Substitutions in a minibinder against a MarR family regulator

The binder covers a largely helical surface of a DNA-binding MarR family transcriptional regulator from Micrococcales. An arginine-rich helix runs along one side, next to a short loop and a patch of histidines and small nonpolar residues.

Target sequence: MSEARGGPGAGHGGHGATDPAELLMRAARTLRRRSAEALAPWELSPHHVRALRVVCAGAGGGETRLSDVAAALRIAPRSATEVVDVLEARGLVERSPSALDRRAVVVRPTAEGERVRAAVERHRAEQSASFLGALTPEERDTLAELLRKVLDE

Starting binder, 93 residues: QSYEEVFEAGISLEESGDSPENVAIDLVQEAVDEEIQDVSAVHSIYMNLAKIKEKAKNIKEGDSVVLFDDKGIKLELIFKDGTLYAKVYKEKQ

The binder's first helix lies against target R29, R32 and R33, while its second runs across target A36, the E43 to S45 loop, H47, H48 and V86. All structures and outcomes here are computed predictions, not laboratory measurements. Each mutant is built on and compared with the incumbent, the best design so far.

The first mutant substitutes H to Y at position 43, in the second helix, where the histidine rests on target H48 and V86. The modelled complex is stabilized, and this mutant becomes the incumbent. Tyrosine keeps both contacts and hydrogen bonds to target R90, so its longer reach may help.

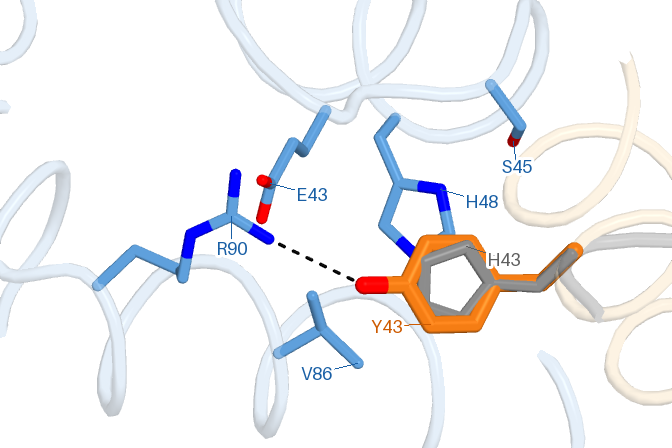
H to Y at position 43 near target H48, V86 and R90, with the old side chain gray, the new one orange and target residues blue. Each close-up shows one of several predicted models, with close polar atoms joined by dashes; the text counts only contacts that most of the models share.

S to Y at position 16 replaces a loop serine that only grazes target R26. The binder is predicted to bind as before, and serine stays. The tyrosine lies against R26 with a backbone hydrogen bond, and binder E30 pairs with target R29, but binder I11 leaves R29, perhaps offsetting the gains.

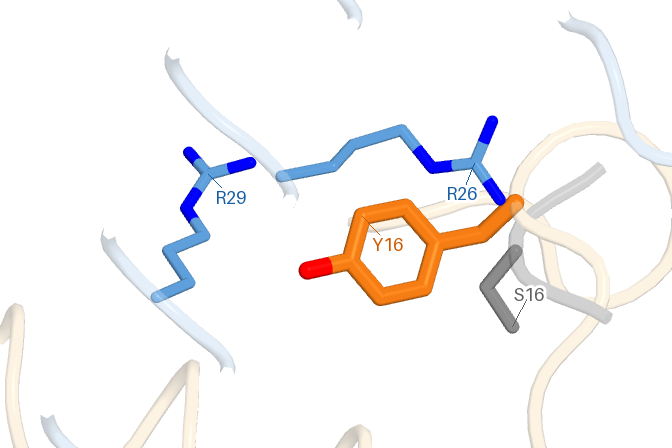
S to Y at position 16, with target R26 and R29.

The next mutant combines D to W at position 18, Q to E at position 29 and Y to W at position 46. Binder D18 forms a salt bridge with target R33, Q29 touches R32 and the R33 backbone, and Y46 sits on A36, S45 and P46. Together they sharply reduce predicted binding and are dropped. The model cannot place this binder reliably. A lost charge pair or excess bulk could be responsible, but no substitution can be singled out.

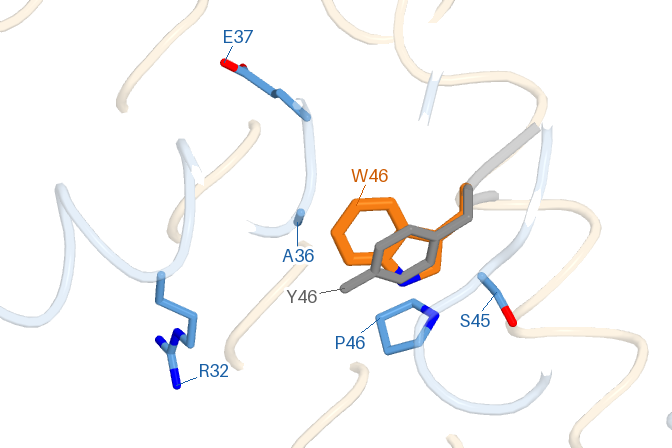
Y to W at position 46, with target R32, A36, E37, S45 and P46.

E to T at position 30 alters a first-helix residue with no consistent target contact. The mutant shows unchanged predicted binding and is not kept. Threonine hydrogen bonds to target R32, as do binder D26 and Q29 through backbone atoms, but such exposed bonds may do little more than replace bonds to water.

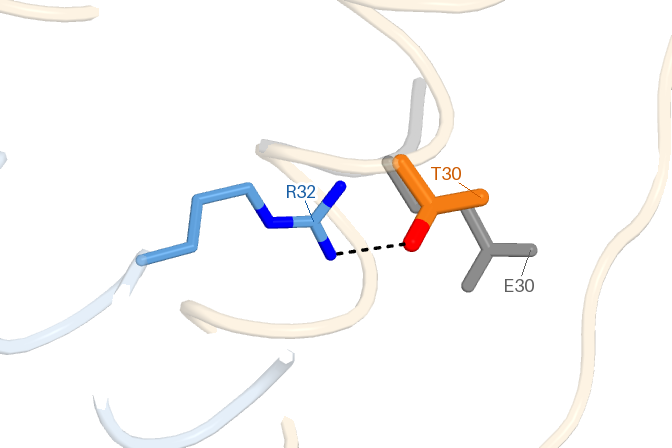
E to T at position 30, with target R32.

Y to K at position 43 removes the ring that contacts target H48, V86 and R90. Binding is expected to be far poorer, so tyrosine stays. Lysine touches only H48, the binder shifts, and its Y46 leaves target A36. A flexible, positive chain near R90 is probably a poor replacement for a flat ring.

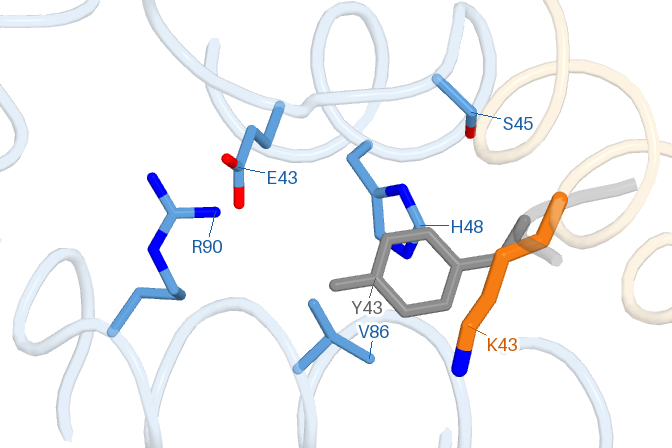
Y to K at position 43, with target H48, V86 and R90.

I to V at position 11 shortens a strand residue lying against target R29. Mutant and incumbent are predicted to be equivalent, and isoleucine is retained. Valine has no lasting target contact, and binder D38 approaches the like-charged target E82. The R29 contact seems dispensable.

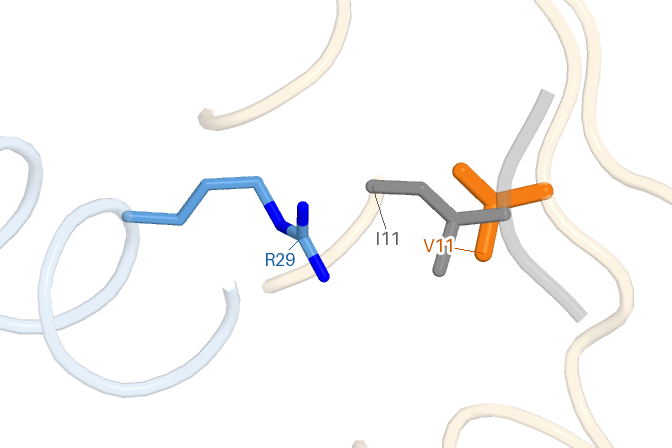
I to V at position 11, with target R29.

Y to E at position 43 puts an acid in place of the tyrosine spanning target H48, V86 and R90. The modelled complex is destabilized, and the substitution is discarded. Glutamate touches and hydrogen bonds to H48 but misses V86 and R90. Binder M47 gains target S45, while binder D26 and V42 lose their packing on R33 and H47. With either charge disfavored, ring packing is the likely requirement.

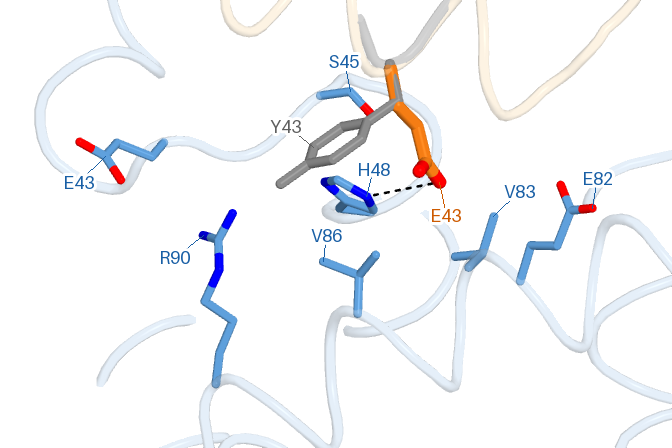
Y to E at position 43, with target H48, E82, V86 and R90.

I to M at position 52 changes a second-helix residue that makes no regular contact with the target. The binder is predicted to bind more tightly, and this mutant becomes the incumbent. Methionine also stays off the target. Binder Y46 gains target L39, while Q29 loses its hydrogen bond to the R33 backbone. The helix may settle differently, but the contacts offer no clear explanation.

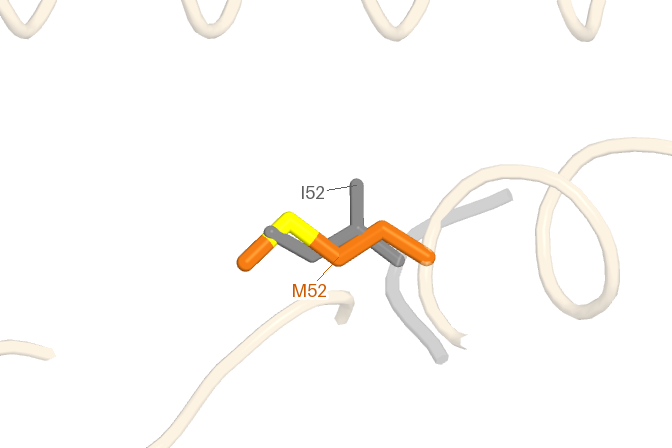
I to M at position 52, with no target residue near enough to draw.

Another mutant joins I to V at position 25, Y to H at position 43 and E to K at position 54. Binder I25 rests on target R33, Y43 meets H48, V86 and R90, and E54 has no stable partner. The combination reduces predicted binding and is rejected. Valine keeps R33, histidine keeps only H48, and lysine finds no partner. Binder Q29 regains the R33 backbone, but V42, Y46 and L49 lose target H47, L39 and A36, respectively. Looser second-helix packing may explain the decline, though its source is unresolved.

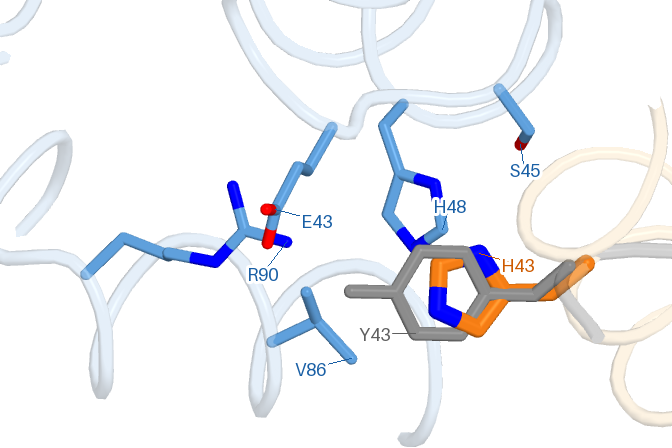
Y to H at position 43, with target H48, V86 and R90.

D to E at position 18, Q to L at position 29 and E to Q at position 34 are made together. Binder D18 pairs with target R33, Q29 touches and hydrogen bonds to R32, and E34 has no persistent contact. The mutant shows improved predicted binding, and all three substitutions enter the incumbent. E18 preserves the salt bridge, Q34 remains unengaged, and L29 lies across target R32, R33 and A36. Leucine plausibly suits alanine and the nonpolar stems of the arginines, but its contribution is not isolated.

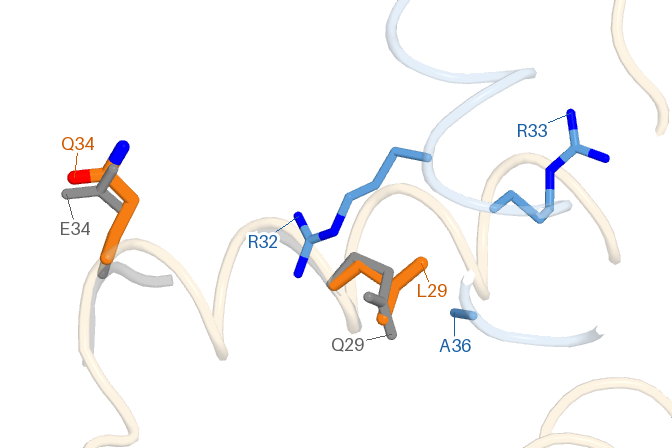
Q to L at position 29 and E to Q at position 34, with target R32, R33 and A36.

S to E at position 16 replaces a serine that now makes a backbone hydrogen bond with target R26. Binding is expected to be comparable, and serine remains. Glutamate keeps that bond and adds a salt bridge to target R29, while the binder shifts and its D26 gains a backbone hydrogen bond with R32. This loop may be too exposed for added contacts to matter.

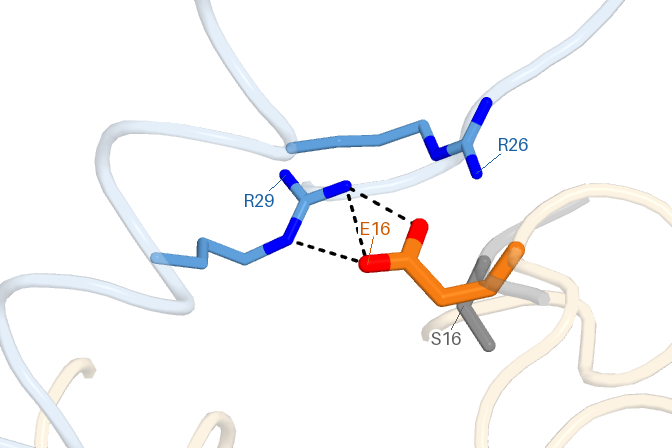
S to E at position 16, with target R26 and R29.

Y to H at position 43 is now made alone, replacing the tyrosine on target H48, V86 and R90. The prediction puts mutant and incumbent about level, and tyrosine is kept. Histidine retains H48 and V86 and trades the R90 bond for one to the backbone of target E43, while binder Y46 hydrogen bonds to R32. Tyrosine's earlier advantage thus appears to depend on the surrounding sequence, and the R90 bond seems optional.

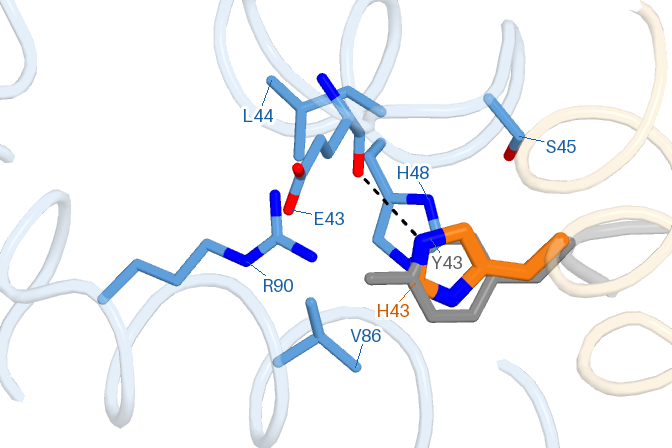
Y to H at position 43, with target E43, H48, V86 and R90.

N to G at position 22 removes a first-helix side chain resting on target R33. The modelled complex is essentially unaffected, and asparagine stays. Glycine hydrogen bonds to R33 through its backbone. Binder E18 moves its salt bridge from R33 to R29 and touches R26, where binder S16 swaps a hydrogen bond for packing. Neighboring arginines apparently offer interchangeable partners.

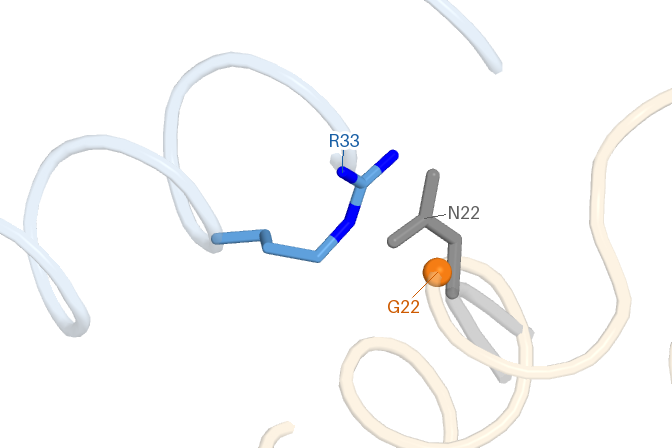
N to G at position 22, with target R33.

V to I at position 39 enlarges a second-helix residue touching target H47, I75 and S79. The binder is predicted to bind much as before, so valine remains. Isoleucine keeps H47 and S79 but loses I75, and binder D26 gains a backbone hydrogen bond with target R32. Either branched side chain seems adequate.

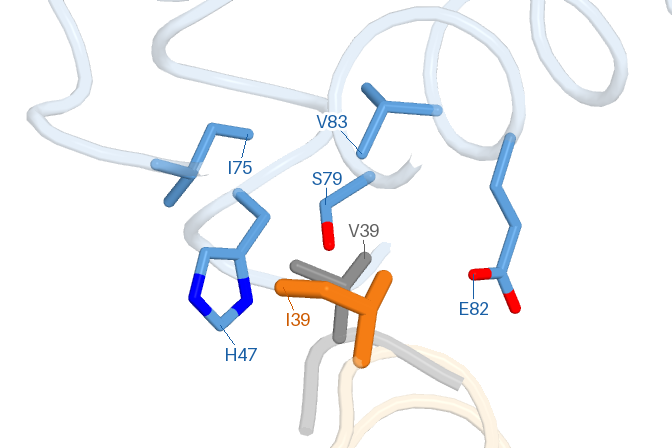
V to I at position 39, with target H47, I75 and S79.

S to V at position 40 changes a second-helix serine that just brushes target E82. This does essentially nothing to predicted binding and is not adopted. Valine rests against E82, and binder E15 moves away from the like-charged target E22. A nonpolar group probably gains little beside a carboxylate.

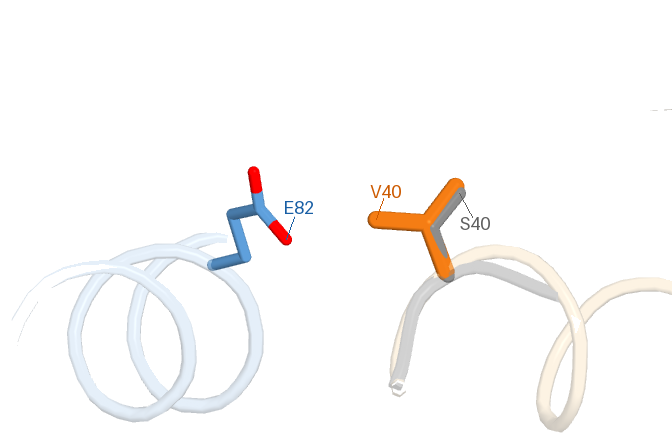
S to V at position 40, with target E82.

N to Q at position 22 lengthens the amide lying on target R33. The mutant shows unchanged predicted binding, and the incumbent stands. Glutamine keeps the contact, and binder D26 gains a backbone hydrogen bond with target R32. As with glycine, the side chain here appears to matter little.

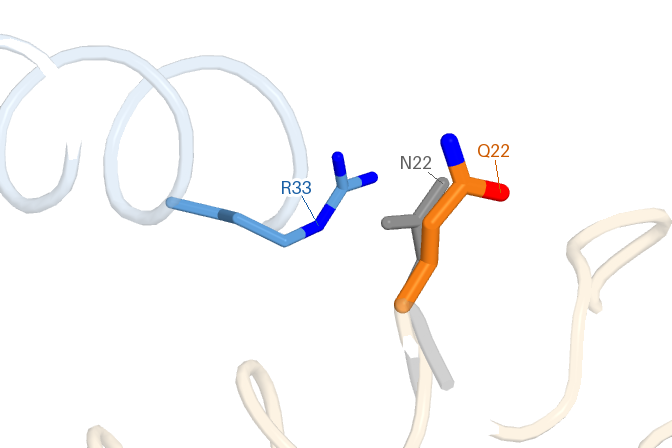
N to Q at position 22, with target R33.

The best design overall carries E18, L29, Q34, Y43 and M52. Its interface is modelled with confidence, and its predicted binding is far better than that of the starting binder.

Final sequence: QSYEEVFEAGISLEESGESPENVAIDLVLEAVDQEIQDVSAVYSIYMNLAKMKEKAKNIKEGDSVVLFDDKGIKLELIFKDGTLYAKVYKEKQ

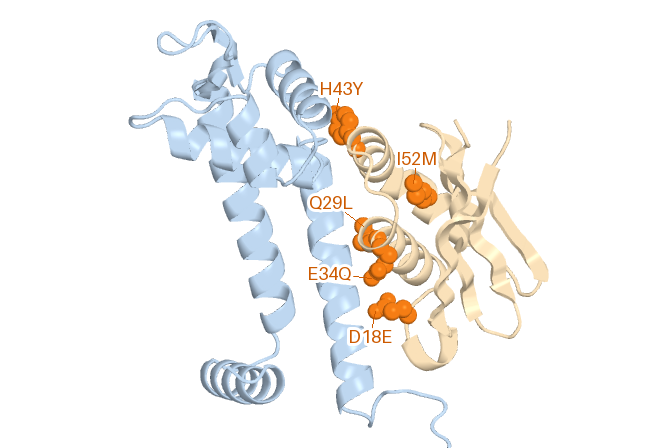
The final complex, with the target pale blue, the binder pale orange and side chains that differ from the start as orange spheres.

Against this target, the predictions favor an aromatic ring at binder position 43, lying on target H48 and V86. Tyrosine is the safer choice, though histidine matches it in a later background. The rest of the second helix supplies mostly nonpolar packing: V or I at 39 and V42 against target H47, Y46 across A36, L39, S45 and P46, M47 on the E43 and L44 loop, and L49 on A36. Binder K53 pairs with target E37, and methionine is favored at 52 without direct contact. Several of these positions are never varied, so their roles are inferred from the model alone.

Along the arginine-rich helix, the favored design combines acids with hydrophobic packing. Binder E18 and D26 pair with target R33, and D33 with R32, while I25 and L29 lie against the arginines. The support for E18, L29 and Q34 applies only to the set. The predictions argue against lysine or glutamate at 43, against W18, E29 and W46 together, and against V25, H43 and K54 together. The substitutions tried at binder positions 11, 16, 22, 30 and 40 bring no predicted gain, even when they add contacts.